# Mutating a helical minibinder against an acylphosphatase

The surface our binder covers is a mixed one: a glycine-rich loop, parts of two helices and the tail of the chain, with aromatic rings lying among charged side chains. It belongs to an acylphosphatase from an unclassified Candidatus Omnitrophota organism, and a 79-residue minibinder meets it with its first and third helices.

Here is the target: MISRIHLFYSGYVQGVGFRFTAERIALSLGLKGWVKNLRDGRVEVVAEGEKGLLEDFMQQIQKSFLGRYIRDVEVAWEEATGEFESFEIGF

And here is the starting binder: QERRRRRLSEREKFEFIARLEAIGDRVMELARRGGSPRDLRRELRRFRRVAEEAESDPELAGFAEDMYESLERLLERAR

Predicted complex (target, then binder):
């Protein structure tokens, strides 16, 4: 069974390699979805996969070099759609 | 000799990452617009030159390699 998580990261999170780090971690865990910068300065992630792997994804981001600069993360668990074939950086 | 530079401060690391990310954004914009292969190659060469400035810092070298691989994947999909 796959799950879906919808994340919004706030803090010093743009222009610091966040999108590329999130992509690398997601690919290593076999997760699918996307990451993108928002105009308001946040980074948005949508990811689908096994629930334990989605939890690992969030942990690995927090433990990375970037974690000290995350001020807040909004987390929403959603119904998975299975619509993604890869994990991509969005524009 | 360049491999013997002192390790960079947190601020210096962010500045290098920001420079690399800005070039990456230009590459992605050029690819989206159908920019010339010559302009694309020029930006990728610039990316590598900036990345070389931080080769002595393993964390930055890793970020730079990850970013370059991500750009290559994006370019493959944009064809």
């Amino acid at each position: 069974m796959i799950s879906r998580i919808h994340l919004f990261y706030s803090g010093y999170v743009q222009g610091v390699g966040f999108r590329f780090t999130a992509e690398r971690i997601a690919l290593s865990l076999g997760l699918k979805g996307w990451v993108k910068n928002l105009r308001d300065g946040r980074v948005e992630v949508v990811a689908e996969g096994e629930k334990g792997l989605l939890e690992d994804f969030m942990q690995q981001i927090q433990k990375s070099f970037l974690g000290r600069y995350i001020r807040d993360v909004e987390v929403a668990w959603e119904e998975a759609t299975g619509e993604f074939e890869s994990f991509e950086i969005g524009f | 000799q360049e491999r013997r530079r002192r390790r960079l401060s947190e601020r210096e690391k962010f500045e290098f990452i920001a420079r690399l990310e800005a070039i990456g954004d230009r590459v992605m914009e050029l690819a989206r617009r159908g920019g010339s292969p010559r302009d694309l190659r020029r930006e990728l060469r610039r990316f590598r030159r900036v990345a070389e400035e931080a080769e002595s810092d393993p964390e930055l070298a890793g970020f730079a390699e990850d970013m370059y691989e991500s750009l290559e994947r994006l370019l493959e999909r944009a064809r």

Every structure and binding outcome here is computed, with nothing measured at the bench. We compare each candidate with the baseline, the best design so far. Mutations are always in the binder.

## Glu10Arg, Phe14Trp, Glu21Val and Glu59Tyr

Glu10 hydrogen-bonds to target Tyr69, Phe14 sits among the target's Tyr12, Val16, Phe65 and Tyr69, and Glu59 leans on target Phe65. Glu21 hydrogen-bonds to the target loop's backbone and forms a salt bridge with its Arg19.

In this model, the four mutations appear to leave the binder worse at binding, so we keep the starting design. No reliable pose emerges. Valine cannot make glutamate's polar contacts, but any of the four could be responsible.

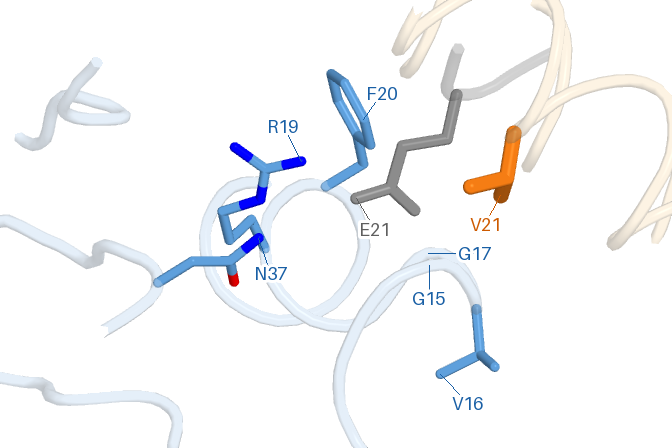
Glu21Val beside target Gly15, Val16, Gly17, Arg19 and Phe20, with the old side chain gray, the new one orange and target residues blue. Throughout, dashed lines are the polar contacts of just the one model drawn; some don't hold up in repeat predictions, and the text doesn't count them.

## Ser70Leu

Ser70, on the third helix, rests against target Phe20 and hydrogen-bonds to target Glu23.

Honestly, this mutant looks like a step backward in the prediction, and we leave it. Its placement is uncertain, so we can only suspect that losing the hydroxyl matters.

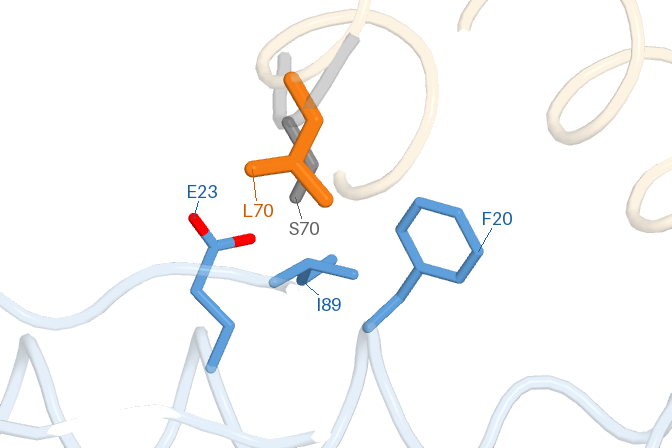
Ser70Leu, laid onto the earlier design's pose, near target Phe20, Glu23 and Ile89.

## Glu21Asp and Leu60Ile

Glu21, on the first helix, touches target Gly15 and Phe20, bonds to the backbone of Val16 and Gly17, and pairs with Arg19. Leu60 has no lasting target contact.

Predicted binding strength seems higher than for the baseline, and we carry both mutations forward. Asp21 keeps the Gly17 hydrogen bond and the Arg19 salt bridge, binder Met28 gains contact with target Phe20, and Ile60 stays clear. A shorter acid may seat the helix better, though we cannot separate the two changes.

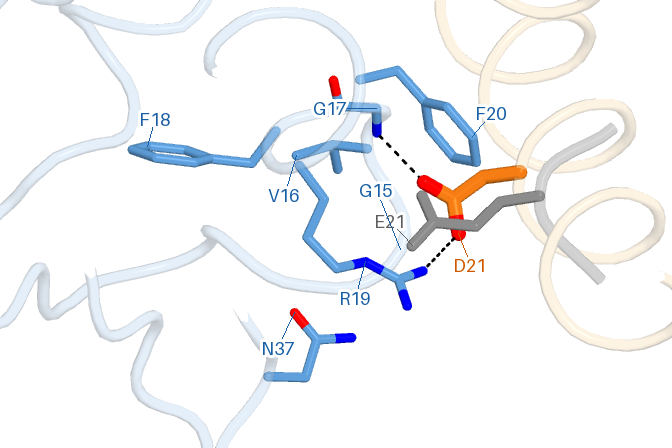
Glu21Asp against the target segment from Gly15 to Phe20.

## Ser70Asp and Leu71Thr

These neighbors both lie against target Phe20, and Ser70 also bonds to target Glu23.

The pair appears to leave the modelled binder much worse at binding, and we discard it. There is no trustworthy pose. Plausibly, aspartate repels Glu23, or threonine takes hydrophobic cover from the ring, or both.

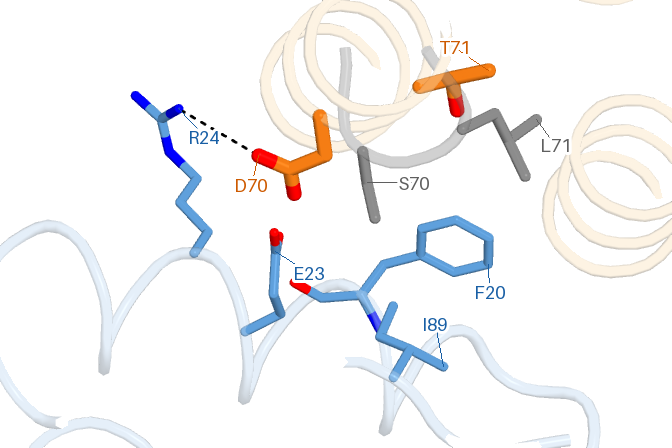
Ser70Asp and Leu71Thr near target Phe20, Glu23, Arg24 and Ile89.

## Ile17Ala

Ile17, on the first helix, presses against target Val16 and Phe65.

The alanine mutant looks like a predicted improvement and becomes the baseline. Ala17 still touches both residues. Around it, the binder's Glu10 reaches target Arg68, Asp21 reaches target Val16, and Ile60 reaches target Phe65, although Arg77 loses a salt bridge to target Glu88. My reading is that a methyl group is enough here, and removing bulk lets the surrounding surfaces meet.

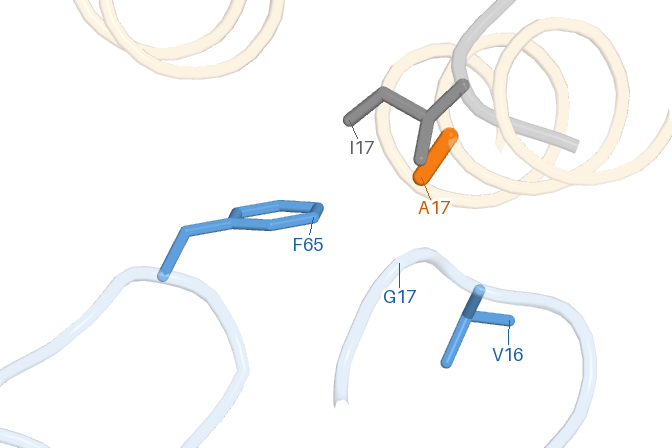
Ile17Ala beside target Val16, Gly17 and Phe65.

## Ser70Leu

In this baseline, Ser70 still touches target Phe20 and bonds to target Glu23.

Computed binding strength seems about level with the baseline, so serine stays. Leucine lies against target Phe20 and Arg24, but the hydrogen bond goes, as does binder Arg73's salt bridge to Glu23. Added packing may roughly cancel the polar losses.

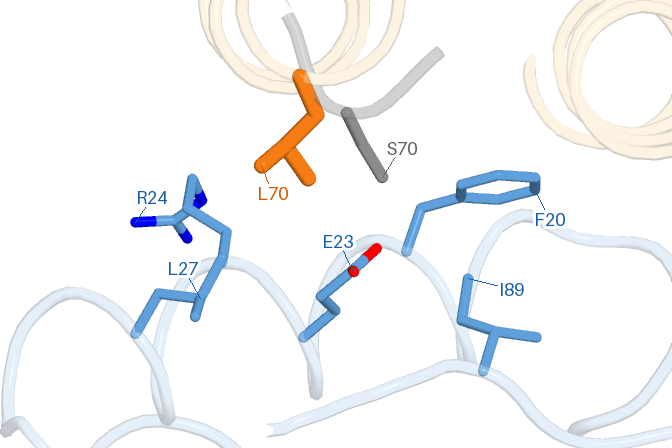
Ser70Leu among target Phe20, Glu23, Arg24, Leu27 and Ile89.

## Met28Leu

Met28, further along the first helix, contacts target Phe20 and Ile89.

In this model, Met28Leu appears to make a better binder, and we adopt it. Leucine has the same partners, so the contacts alone do not explain the gain. Perhaps its less flexible side chain fits this hydrophobic patch at a lower cost.

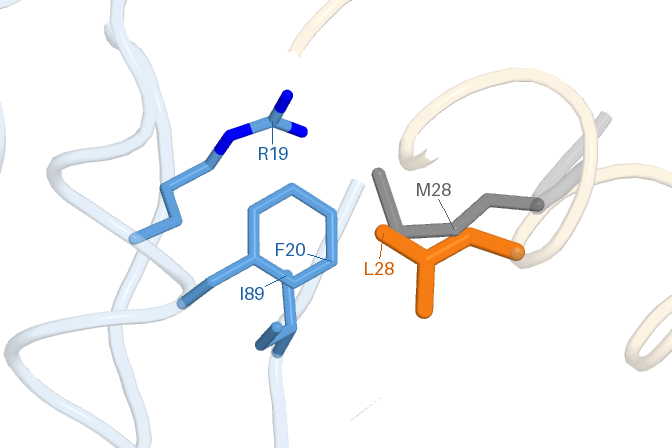
Met28Leu near target Arg19, Phe20 and Ile89.

## Lys13Met, Phe14Tyr, Asp25Lys and Glu59His

Lys13 and Glu59 both touch target Phe65. Phe14 contacts target Tyr12, Val16 and Tyr69, while Asp25 pairs with target Arg19.

This mutant looks like a large step backward in the prediction, and the baseline stands. Met13 adds contact with target Arg68, but Tyr14 loses target Tyr12 and His59 only grazes Phe65. Most strikingly, neither Lys25 nor Asp21 has a salt bridge to Arg19. A positive charge beside that arginine is a natural suspect, though it is not tested alone.

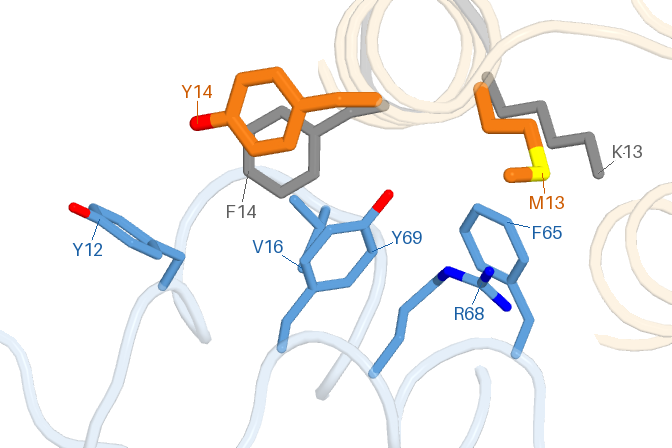
Phe14Tyr and Lys13Met near target Tyr12, Val16, Phe65, Arg68 and Tyr69.

## Leu28Ile

Leu28 sits against target Phe20 and Ile89.

Predicted binding seems weaker than for the baseline, so we retain leucine. Isoleucine keeps Phe20 but trades Ile89 for target Phe91. Methionine, leucine and isoleucine are all hydrophobic, which suggests that shape decides this position. Branching close to the backbone may suit the site, or the helix, less well.

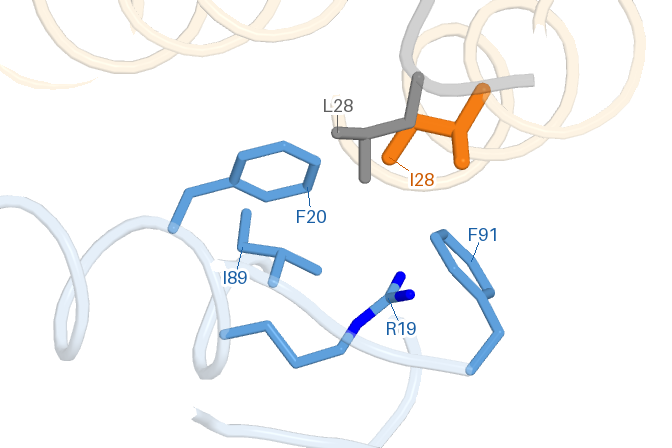
Leu28Ile among target Arg19, Phe20, Ile89 and Phe91.

## Asp25Leu and Phe63Asn

Asp25 makes its salt bridge to target Arg19, and Phe63, on the third helix, contacts target Phe65 and Leu66.

Together these appear to leave the modelled binder far worse at binding, and neither is kept. Leu25 merely brushes the target, while Asn63 holds Phe65 but loses Leu66. New contacts elsewhere, including binder Met67 against target Gly17, evidently do not compensate. The missing charge or the missing ring could be to blame.

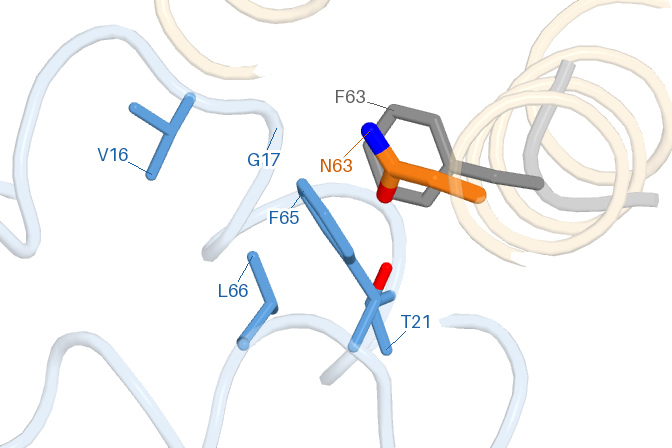
Phe63Asn near target Val16, Gly17, Thr21, Phe65 and Leu66.

## Glu59Asp

Glu59, on the third helix, lies against the ring of target Phe65.

Honestly, the aspartate mutant looks like a predicted setback, so glutamate stays. Asp59 hardly reaches the ring. The charge is unchanged, so the likely loss is the extra length of the side chain.

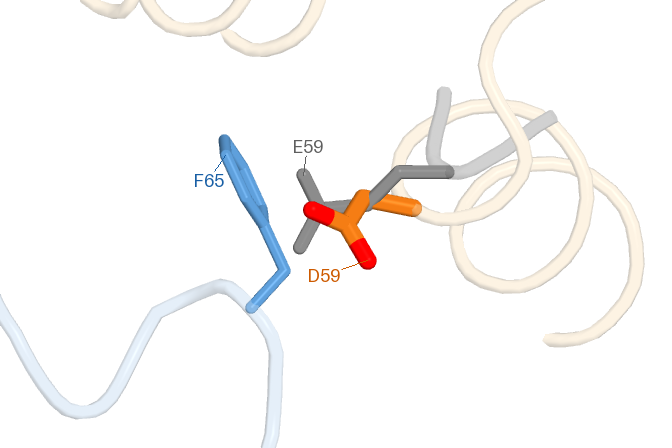
Glu59Asp beside target Phe65.

## Asp66His and Glu69His

Binder Asp66 rests against target Arg24 and forms a salt bridge with it. Glu69 has no persistent target contact.

Computed binding strength seems far lower than for the baseline, and we drop both. His66 still touches Arg24, without the salt bridge, and His69 stays out of contact. Removing both acids near that arginine may be the problem, but we cannot divide the cost between them.

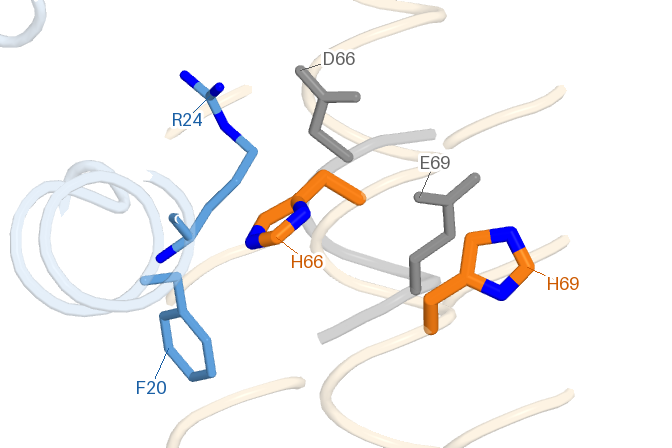
Asp66His and Glu69His near target Phe20 and Arg24.

## Glu59Ala

The residue being replaced is the glutamate that leans on target Phe65.

In this model, Glu59Ala appears to weaken binding, so the baseline is unchanged. Alanine makes no steady contact with the target. Taken with aspartate, this suggests the position needs reach. Length may not be sufficient, since tyrosine and histidine also appear in poorer candidates, albeit alongside other mutations.

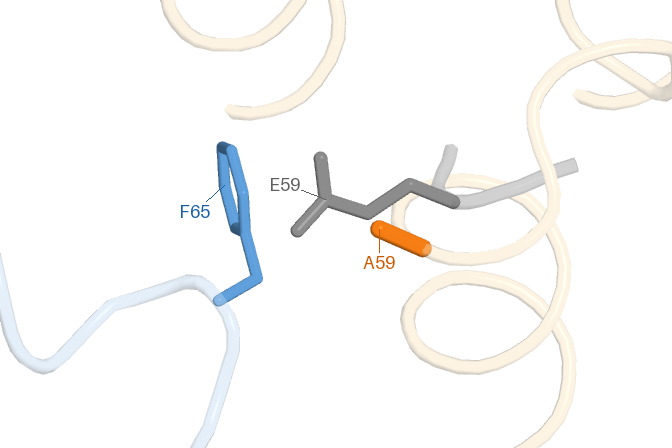
Glu59Ala beside target Phe65.

## Phe63His

Phe63 lays its ring against target Phe65 and Leu66.

The histidine mutant looks like an improvement in the prediction, and it is our new baseline. His63 keeps both contacts, touches target Gly17 and hydrogen-bonds to the backbone of target Val16. Binder Glu69 now reaches target Arg24, while Phe14 loses target Tyr12 and Glu10 loses target Arg68. Histidine probably works by combining a flat ring with a polar nitrogen, whereas phenylalanine and asparagine each offer only one of those features.

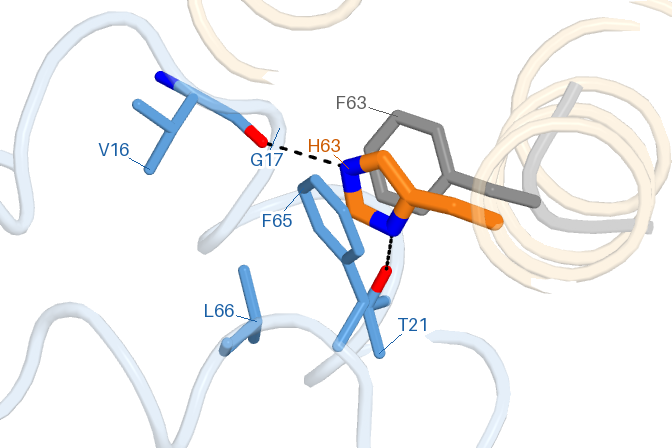
Phe63His among target Val16, Gly17, Thr21, Phe65 and Leu66.

## Asp21Leu

Asp21 nestles against target Gly15, Val16 and Gly17, bonding to the Gly17 backbone and pairing with target Arg19.

Predicted binding strength seems far below the baseline's, so aspartate remains. The complex no longer has a dependable pose. Leucine can neither accept a hydrogen bond nor balance an arginine, so this site probably wants an acid. That also fits the earlier candidate containing valine.

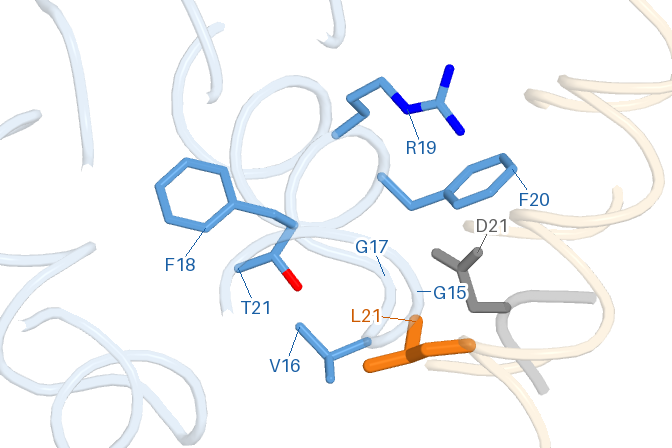
Asp21Leu beside the target segment from Gly15 to Thr21.

## Ala18Arg, Gly24Ala, Asp39Ala and Asp66Leu

Ala18 grazes target Gly15, and Gly24 grazes target Phe20. Asp39, on the second helix, has no steady target contact, while Asp66 pairs with target Arg24.

In this model, the set appears to leave the binder better at binding, and we take all four. Ala24 now packs against Phe20, Arg18 and Leu66 only skim the target, and Ala39 stays away. Binder Glu69 takes over the salt bridge to Arg24, even as binder Arg73 comes close to that like charge. The handover may explain why Asp66 is dispensable here, unlike when both acids go. No single mutation can claim the gain.

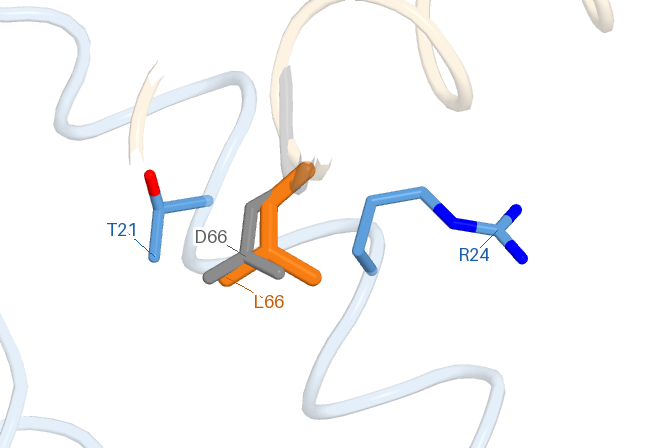
Asp66Leu near target Thr21 and Arg24.

## Ser70Leu

Ser70 now touches target Phe20 and Arg24, as well as bonding to target Glu23.

This mutant looks like a predicted step backward, and we keep serine. Leucine contacts Phe20 and Glu23 without a hydrogen bond. Binder Arg73 loses its salt bridge to Glu23, Glu69 loses packing against Arg24, and Arg32 loses a hydrogen bond to the backbone of target Gly90. Leucine never beats serine in these backgrounds, probably because its bulk disturbs the nearby polar contacts.

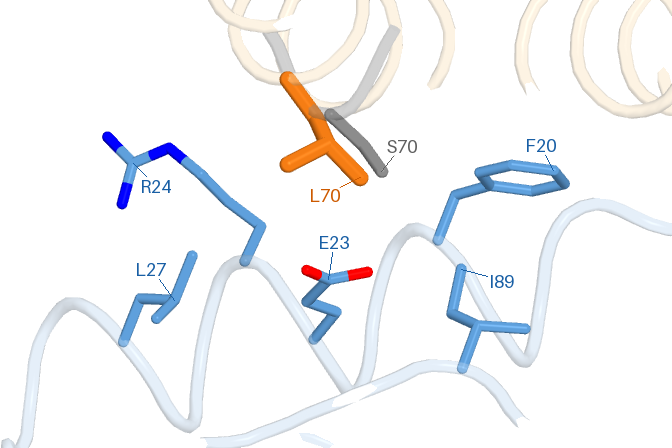
Ser70Leu among target Phe20, Glu23, Arg24, Leu27 and Ile89.

## What this target wants

The best design carries Ile17Ala, Ala18Arg, Glu21Asp, Gly24Ala, Met28Leu, Asp39Ala, Leu60Ile, Phe63His and Asp66Leu. It is predicted to bind far better than the start, with a confidently modelled interface.

Its sequence is: QERRRRRLSEREKFEFARRLDAIADRVLELARRGGSPRALRRELRRFRRVAEEAESDPEIAGHAELMYESLERLLERAR

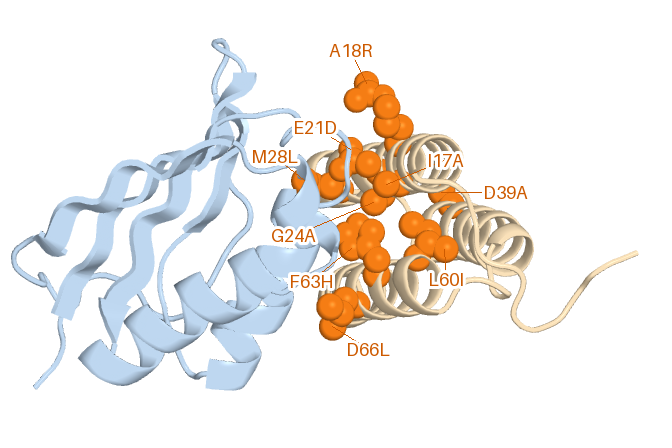
The final complex, with the target pale blue, the binder pale orange and side chains that differ from the start as orange spheres.

At the target's glycine-rich loop and Arg19, the predictions favor acids at binder positions 21 and 25, with the clearest evidence at 21, and a histidine at 63 that bonds to the backbone. Around target Val16 and Phe65, they favor a small alanine at 17 and a full-length glutamate at 59. In the final model, Glu59 and Glu10 both pair with target Arg68, and Phe14 covers target Val16 and Tyr69.

Target Phe20 takes hydrophobic cover from binder Ala24, Leu28, Met67 and Leu71, with leucine the preferred shape at 28. Beside it, the predictions favor a polar rim: binder Ser70 and Arg73 for target Glu23, and an acid within reach of target Arg24. Binder Arg32 and Arg77 hold the target's tail.

What the predictions discourage is a hydrophobe at 21, a shortened side chain at 59, extra bulk at 17 or 70, and stripping away the acids that face the target's arginines.